Engineer: The target is the DUF2507 domain-containing protein from Ligilactobacillus saerimneri: MHKELIEQALAHPELGSTLGYELIRDMLLPSIVGEDSNFMYWAGKKLAREIALATDEDIFSFFVAANWGELTRVKSNAHQQKFTLTGPIIALRHQNNSHTPQFLLETGFLAQTIEQQTGLVTEGVLENDTKKNNKISILIQTDPKTPTSDELSPDTTPLAFTALLHPEDK

The starting minibinder is: SLRERLREIFGSEDTILRARATRNGDDDGRIFFAVEKGGKQRIERITVRELREKSPDGERILEEIFALQ

Backbone model:
Amino acid sequence: MHKELIEQALAHPELGSTLGYELIRDMLLPSIVGEDSNFMYWAGKKLAREIALATDEDIFSFFVAANWGELTRVKSNAHQQKFTLTGPIIALRHQNNSHTPQFLLETGFLAQTIEQQTGLVTEGVLENDTKKNNKISILIQTDPKTPTSDELSPDTTPLAFTALLHPEDK
Amino acid sequence: SLRERLREIFGSEDTILRARATRNGDDDGRIFFAVEKGGKQRIERITVRELREKSPDGERILEEIFALQ
């Protein structure tokens, strides 16, 4: 668990950089992973296992704090959740005509977080053509009849992320 | 190839992006495919039983899916 790293980053929002984010996210990472878009989905799942967001509310606040965009749940039932991802960072990432921005990191992270919180096998896909839309549609599908065999390790403590954004007075 | 064999189960215009099998392996076990058609993605779920019934190579496909996990 990297709780201390997260706490320090949240304490220093003035150190954030859109340039630094874009260099890693939209230049470096695509050059490393190439045409294998599934690597980013798996990487998002890996990150979700390491951060281990504790609650549903933590997901939305984490997306904003990480500058991944503004996540909105637009439909939800026992089998499916539909989300949209919007905001200025999404628009900025689309302005690059050299390559299409990748959203499978966020999709994999979201699917794995929901899987961990529900205990049910969950997968995610991008429902719309992200090349032409600044409103990214993410479909998360959970199978209520298929429990996971993968449990968080005993050393992984769920992170109450929203509480870190609003620490209480001592 | 694995992707070509899975097209016998899905339509010719479907592109299989990825697959995940539960570790159950029983006939009630489930396999999830991320599929793309016309720039839109969806998730298809079939049982291990359906894969065996719909594909002459179903057992080999299952082994390849589990090996990728």
């Amino acid at each position: 668990m990297h709780k201390e790293l997260i706490e320090q980053a949240l304490a220093h929002p003035e150190l954030g950089s859109t340039l630094g984010y874009e260099l890693i996210r939209d230049m470096l990472l695509p050059s490393i992973v190439g045409e294998d878009s599934n690597f980013m989905y798996w990487a998002g799942k890996k990150l979700a296992r390491e951060i281990a967001l504790a609650t549903d509310e933590d997901i939305f606040s984490f997306f904003v704090a990480a500058n991944w965009g503004e996540l909105t749940r637009v439909k939800s039932n026992a089998h499916q959740q539909k989300f949209t991802l919007t905001g200025p960072i999404i628009a900025l990432r689309h302005q690059n005509n050299s390559h299409t921005p990748q959203f499978l990191l966020e999709t994999g992270f979201l699917a794995q977080t929901i899987e961990q919180q529900t205990g049910l096998v969950t997968e995610g896909v991008l429902e719309n053509d992200t090349k032409k839309n600044n409103k990214i549609s993410i479909l998360i599908q959970t199978d209520p009849k298929t429990p996971t065999s993968d449990e968080l390790s005993p050393d992984t403590t769920p992170l109450a992320f929203t509480a870190l954004l609003h620490p209480e007075d001592k | 190839s694995l992707r070509e064999r899975l097209r016998e189960i899905f339509g010719s215009e479907d592109t299989i992006l990825r697959a995940r099998a539960t570790r159950n392996g029983d006939d009630d076990g489930r396999i999830f495919f991320a599929v793309e058609k016309g720039g839109k993605q969806r998730i298809e779920r079939i049982t291990v039983r359906e894969l065996r019934e719909k594909s002459p190579d179903g057992e080999r496909i299952l082994e390849e899916i589990f090996a990728l996990q």

Analyst: Every structure and binding outcome here is computed, not measured.

Engineer: Say what the binder mutations Arg3Gly/Arg20Pro/Arg30His do to the interaction.

Analyst: They are predicted to loosen it greatly, leaving no reliable pose. In the starting binder, Arg20 forms salt bridges with target Glu115 and Glu123, and Arg30 with target Asp143, while Arg3 only grazes the target. Losing those charge pairs is a plausible cause, and proline may also distort the first strand.

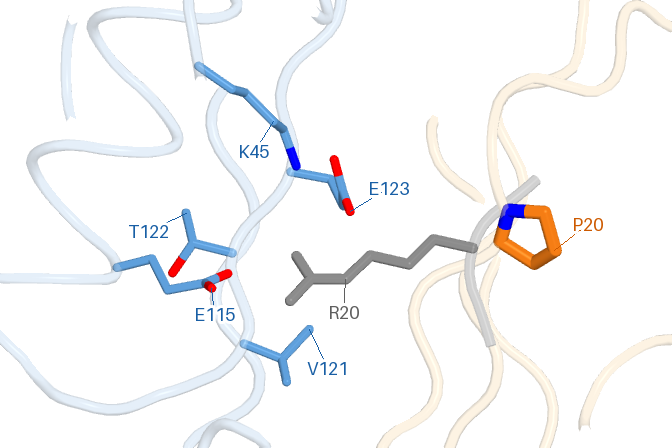
Arg20Pro near target Lys45, Glu115 and Glu123, with the old side chain gray, the new one orange and target residues blue. Throughout, dashed lines are the polar contacts of just the one model drawn; the text counts only contacts that most of the models share.

Engineer: Is Phe32His/Arg45Tyr likely to harm binding?

Analyst: No, it is predicted to help, and becomes the current lead. On the second strand, His32 keeps phenylalanine's packing against target Val121 and Asp143, reaches Thr146 and hydrogen-bonds to Asp143. Binder Ile43 gains a backbone hydrogen bond to target Gln141. These gains may outweigh the salt bridges lost from binder positions 45 and 18, though neither mutation is isolated.

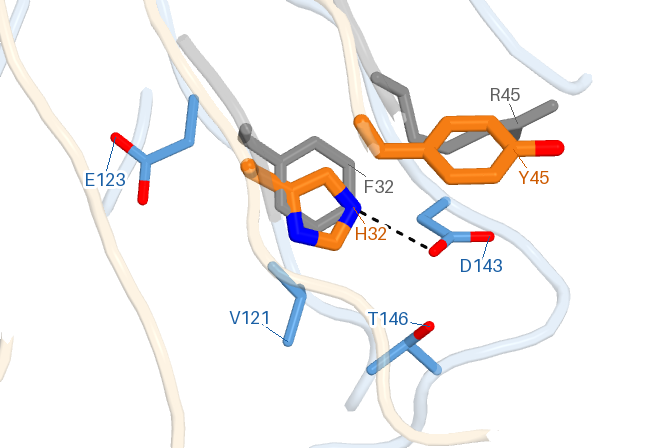
Phe32His/Arg45Tyr beside target Val121, Glu123, Asp143 and Thr146.

Engineer: Does the Arg18Phe/Ala21Lys/Asn24Ser variant gain or lose affinity?

Analyst: It loses heavily in the prediction, with no dependable pose. Binder Arg18 lies against target Asn38, Tyr41 and Trp42 and hydrogen-bonds to the Gly124 backbone, which phenylalanine's ring cannot do. The other two are loop positions without steady contacts, so Arg18Phe is the main suspect.

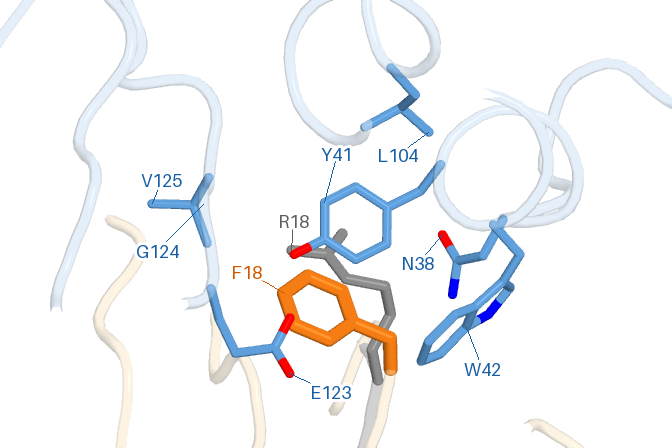
Arg18Phe among target Asn38, Tyr41, Trp42 and Gly124.

Engineer: Any binding penalty from Arg20Phe/Gln41Asn?

Analyst: Yes, a predicted penalty. Binder Asn41 preserves glutamine's contacts with target Val125 and Leu126. Phe20 packs against target Tyr41, Trp42 and Glu123 but gives up the salt bridges, suggesting that aromatic packing cannot replace charge here.

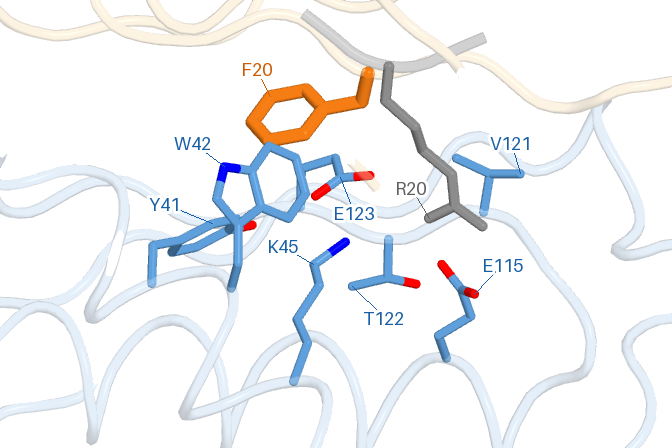
Arg20Phe near target Tyr41, Trp42, Glu115 and Glu123.

Engineer: Where does Leu17Ile/Arg30Met stand relative to the current lead?

Analyst: Far behind in predicted binding. Binder Ile17 retains the backbone hydrogen bond to target Asn38. Arg30 packs against target Asp143 and Lys145 and pairs with the aspartate, whereas neutral Met30 only brushes Asp143 and Thr146, which probably explains the drop.

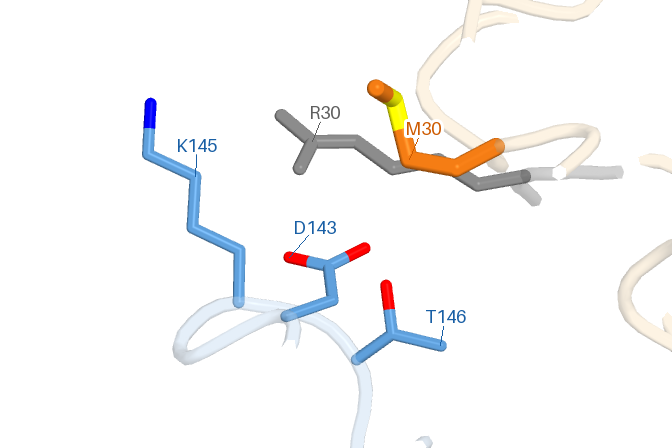
Arg30Met beside target Asp143, Lys145 and Thr146.

Engineer: Is Arg30Asn/Ala34Leu expected to enhance or reduce affinity?

Analyst: It is expected to reduce it sharply, and no convincing pose emerges. Asparagine lacks the reach and charge of binder Arg30 for pairing with target Asp143. Leu34 could also crowd target Val125, which alanine only skims.

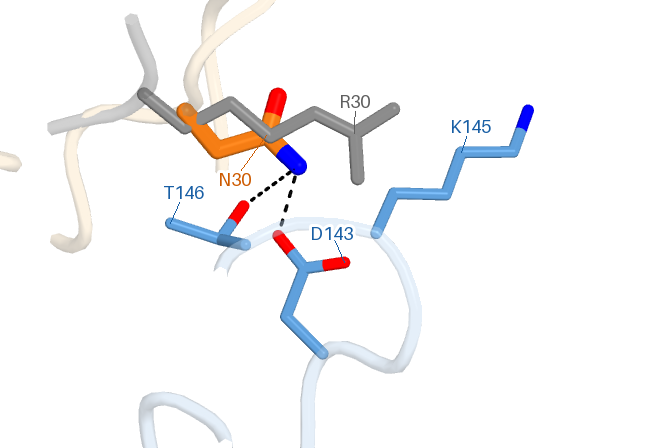
Arg30Asn near target Asp143, Lys145 and Thr146.

Engineer: What does Gly25Leu/Arg42Glu do to the interaction?

Analyst: It tightens the modelled interaction and becomes the current lead. Binder loop position 25 has no steady contact, and position 42, on the third strand, grazes target Val125 before and after. Binder Gln69 newly packs on target Trp42, but the mutated residues' own contacts don't explain the gain.

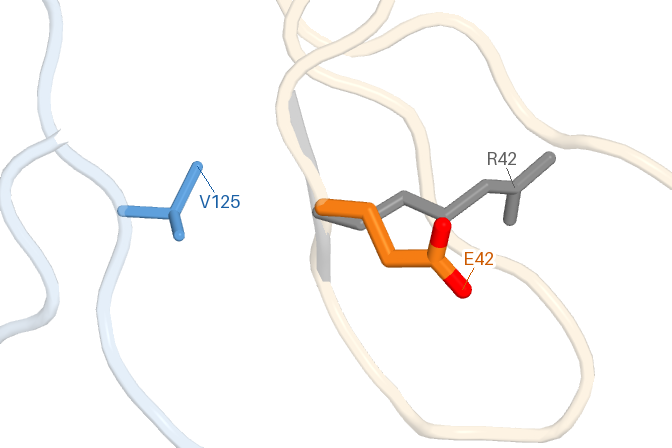
Arg42Glu beside target Val125.

Engineer: Is Ser1Asp/Ile46Met/Glu63Ala likely to be harmful?

Analyst: No, it is predicted to be neutral. None of these binder positions touches the target consistently, before or after. The current lead stays.

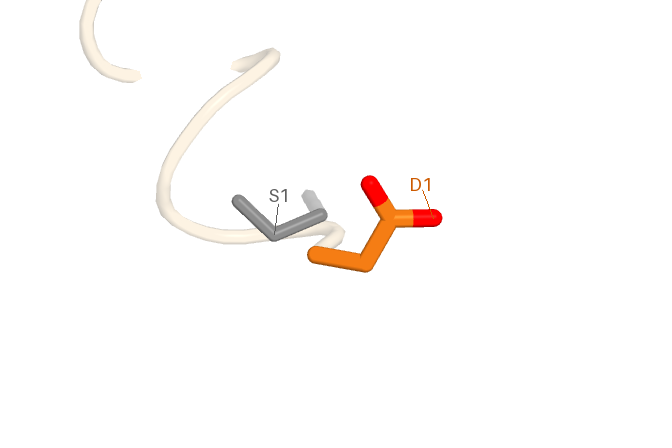
Ser1Asp, with no target residue close enough to draw.

Engineer: Tell me whether Ile16Val/Asp26Ala/Leu68Gln gains or loses affinity.

Analyst: It gains predicted affinity and takes over as the current lead. Near the binder's C-terminus, Leu68 has only a glancing contact with target Trp42, while Gln68 makes a backbone hydrogen bond to it. That may help, although the other mutations, which make no steady contacts, could contribute indirectly.

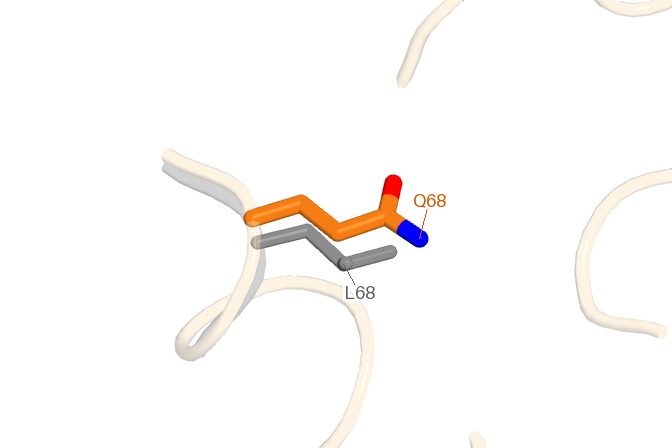
Leu68Gln, with no target residue close enough to draw.

Engineer: Is there a binding penalty from Gly11Gln/Asp27Glu/His32Phe?

Analyst: Yes, a large predicted one, with no trustworthy pose. Phenylalanine cannot make binder His32's hydrogen bond to target Asp143. Yet the starting design docks with Phe32, so that is probably not the whole story. The loop mutations replace residues without steady contacts, but losing Gly11's flexibility might strain the fold.

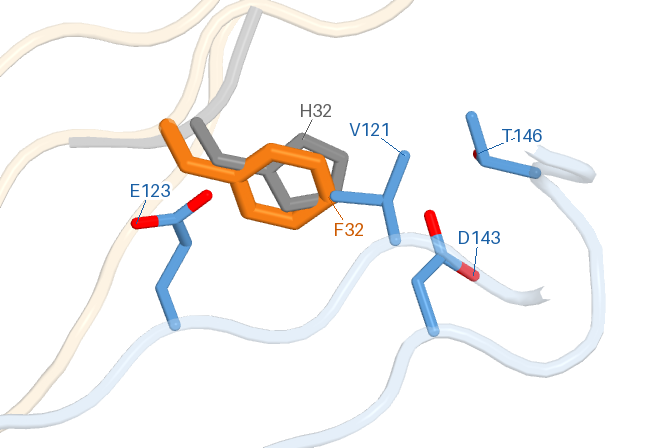
His32Phe laid onto the earlier design's pose, near target Val121, Asp143 and Thr146.

Engineer: How does Arg3Gln/Arg23Glu/Glu42Val compare with the current lead?

Analyst: They are about level in predicted binding, so the lead stays. Binder Arg23's salt bridge with target Asp150 gives way to a glutamate near the like-charged Glu151, suggesting that this loop's pairing is dispensable. Gln3 loses only faint contacts, and Val42 still skims target Val125.

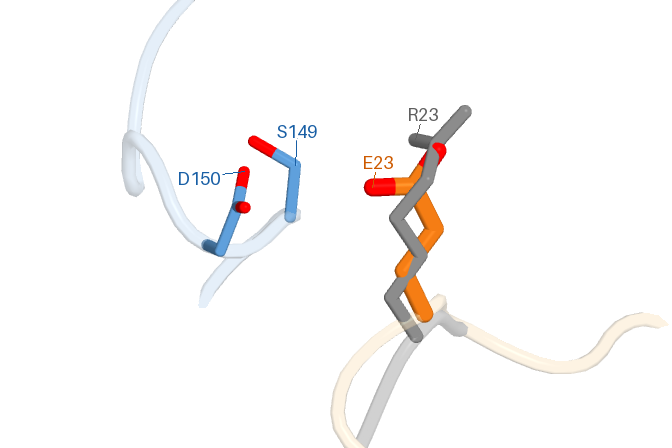
Arg23Glu near target Ser149 and Asp150.

Engineer: Should Ile43His/Gln68Tyr enhance or reduce affinity?

Analyst: A steep reduction is expected, with no reliable pose. Binder Ile43 packs against target Glu123, Val125 and Gln141, and a polar ring may fit poorly where that branched hydrophobic chain sits. Tyr68 could also disturb the hydrogen bond to target Trp42.

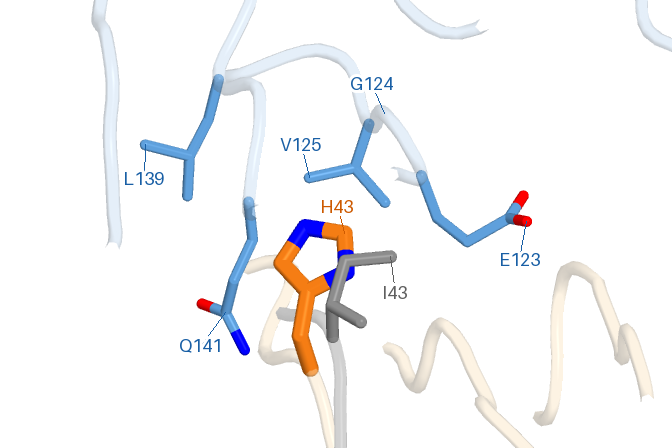
Ile43His laid onto the earlier design's pose, by target Glu123, Val125, Leu139 and Gln141.

Engineer: Say what Arg3Asn/Gly39Arg/Gln41Met does to the interaction.

Analyst: Nothing notable; the predicted interaction holds, and the lead stays. Binder Arg39 keeps glycine's backbone hydrogen bond to target Asn128. Met41 trades a hydrogen bond to the target's Leu126 backbone for packing on Glu127 and Asn128, perhaps an even exchange. Asn3 sheds only marginal contacts.

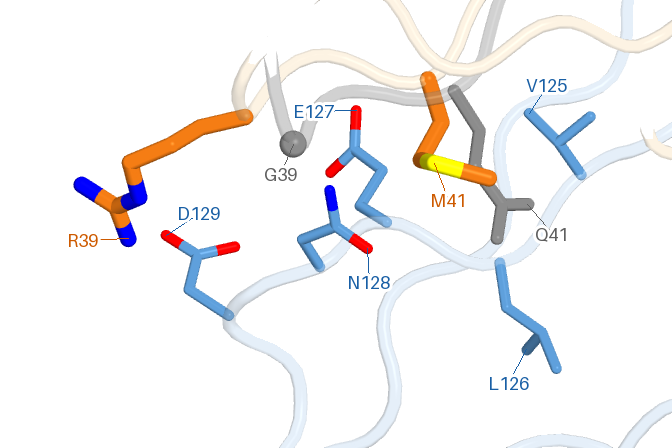
Gln41Met/Gly39Arg along target Val125 to Asp129.

Engineer: Is Arg20Trp/Glu42Gln likely to hurt binding?

Analyst: Yes, it is predicted to hurt badly. Binder Trp20 packs on target Trp42, Val121 and Glu123 and hydrogen-bonds to Glu123, but the salt bridges vanish, as does binder Gly39's bond to target Asn128. Gln42 still grazes target Val125, so the lost arginine looks the likelier cause.

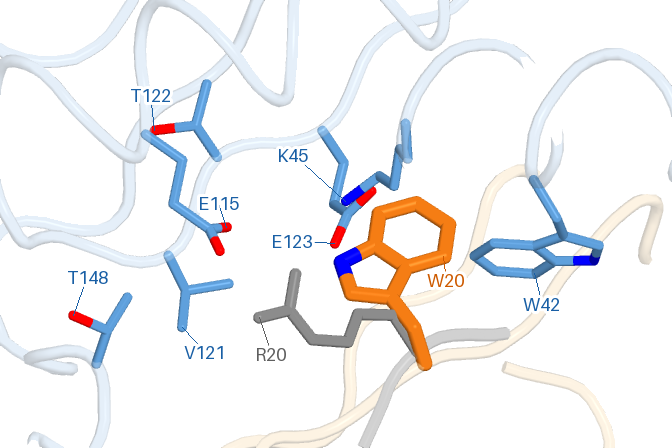
Arg20Trp among target Trp42, Glu115, Val121 and Glu123.

Engineer: Does Arg20His/Thr22Gln/Gly39His gain or lose affinity?

Analyst: It loses affinity in the model. Binder His20 hydrogen-bonds to target Glu123 without forming salt bridges, and His39 drops the backbone bond to target Asn128. In the binder's loop, Gln22 improves on threonine's faint contacts with hydrogen bonds to target Pro147 and Ser149, apparently too little to compensate.

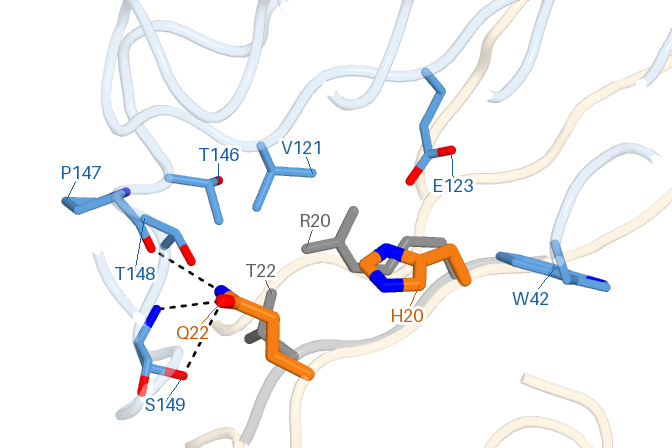
Arg20His/Thr22Gln near target Trp42, Glu123, Pro147 and Ser149.

Engineer: Any penalty from Arg18Ile/Ala19Lys/Glu42Tyr?

Analyst: Yes, a severe predicted penalty, with no credible pose. Isoleucine cannot reproduce binder Arg18's long reach or its hydrogen bond to target Gly124. Lys19 and Tyr42 also add bulk beside target Trp42 and Val125, respectively, so the cause may be shared.

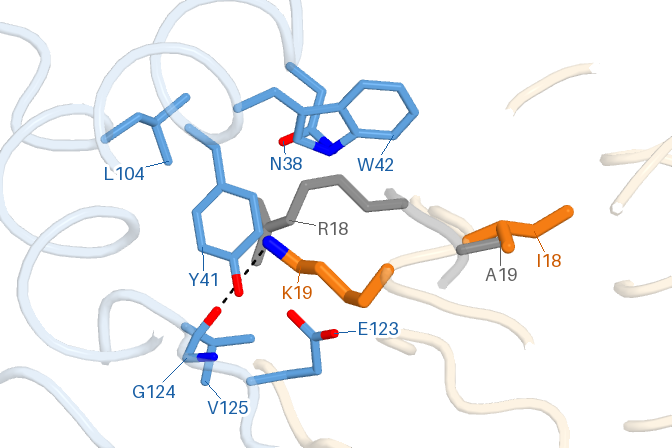
Arg18Ile/Ala19Lys near target Asn38, Tyr41, Trp42 and Gly124.

Engineer: Where does Phe10Arg/Lys37Asn/Ile46Met stand against the current lead?

Analyst: Ahead in predicted binding, so it becomes the current lead. These positions, in the binder's first helix and its second and third strands, have no steady target contact before or after. The contacts don't explain the improvement.

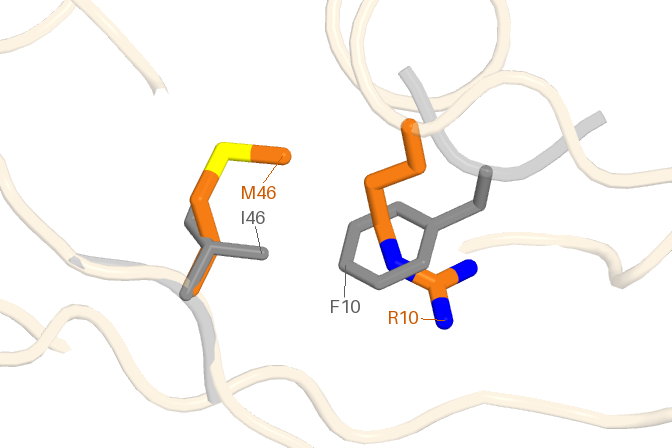
Phe10Arg/Ile46Met, with no target residue close enough to draw.

Engineer: Is Ser1Asp/Glu8Arg/Gly58Ala expected to raise or lower affinity?

Analyst: It is expected to lower it greatly, leaving no dependable pose. None of the replaced residues steadily touches the target. Ser1Asp appears in an earlier neutral candidate, so the helix mutations at 8 and 58 are more suspect, perhaps through the binder's fold.

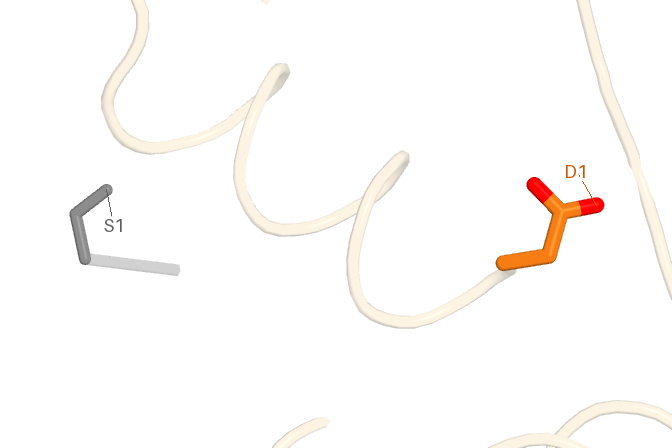
Ser1Asp laid onto the earlier design's pose, with no target residue close enough to draw.

Engineer: What does Ala21Ile/Glu59Asp/Phe66Arg do to the interaction?

Analyst: The predicted interaction is about unchanged, and the lead stays. None of the original residues makes steady contact. Binder Arg66 now forms a salt bridge with target Glu151, Ile21 brushes that glutamate, and Asp59 stays clear. Extra contacts at this edge seem to add little.

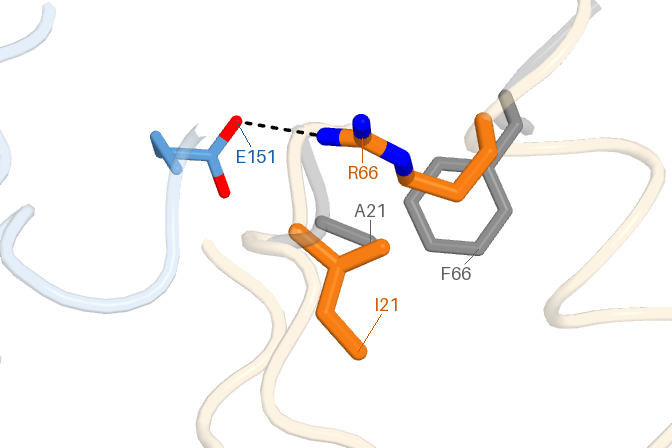
Phe66Arg/Ala21Ile near target Glu151.

Engineer: Which design is best overall?

Analyst: The one carrying Phe32His/Arg45Tyr, Gly25Leu/Arg42Glu, Ile16Val/Asp26Ala/Leu68Gln and Phe10Arg/Lys37Asn/Ile46Met. It is predicted to bind far better than the start, with a confidently modelled interface.

Its sequence is: SLRERLREIRGSEDTVLRARATRNLADDGRIHFAVENGGKQEIEYMTVRELREKSPDGERILEEIFAQQ

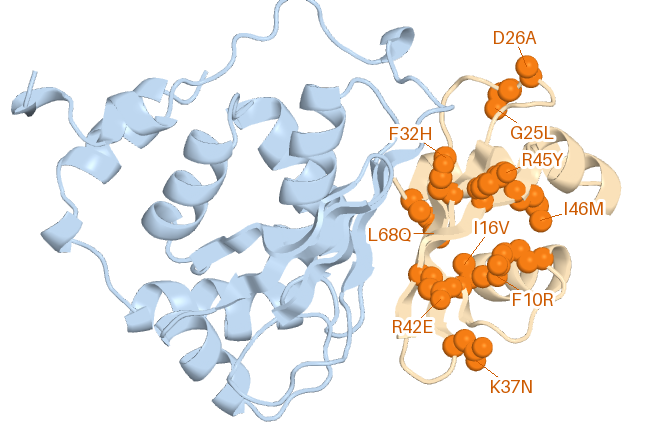
The final complex, with the target pale blue, the binder pale orange and side chains that differ from the start as orange spheres.

Engineer: What does this target want from a binder?

Analyst: The predictions favor three binder arginines: Arg18 against target Asn38, Tyr41, Trp42 and Gly124, Arg20 paired with target Glu115 and Glu123, and Arg30 paired with target Asp143. Every candidate replacing one fares worse, though always alongside other mutations.

They also favor a hydrogen-bonding histidine at binder position 32 beside target Asp143, a branched hydrophobic residue at 43 against target Val125 and Gln141, and Gln68 and Gln69 by target Trp42. Binder position 17 contributes through its backbone, while 23, 41 and 42 allow some variety.

The predictions argue against trading the three arginines for aromatic or other neutral side chains, and against assuming that positions outside the interface are free to change.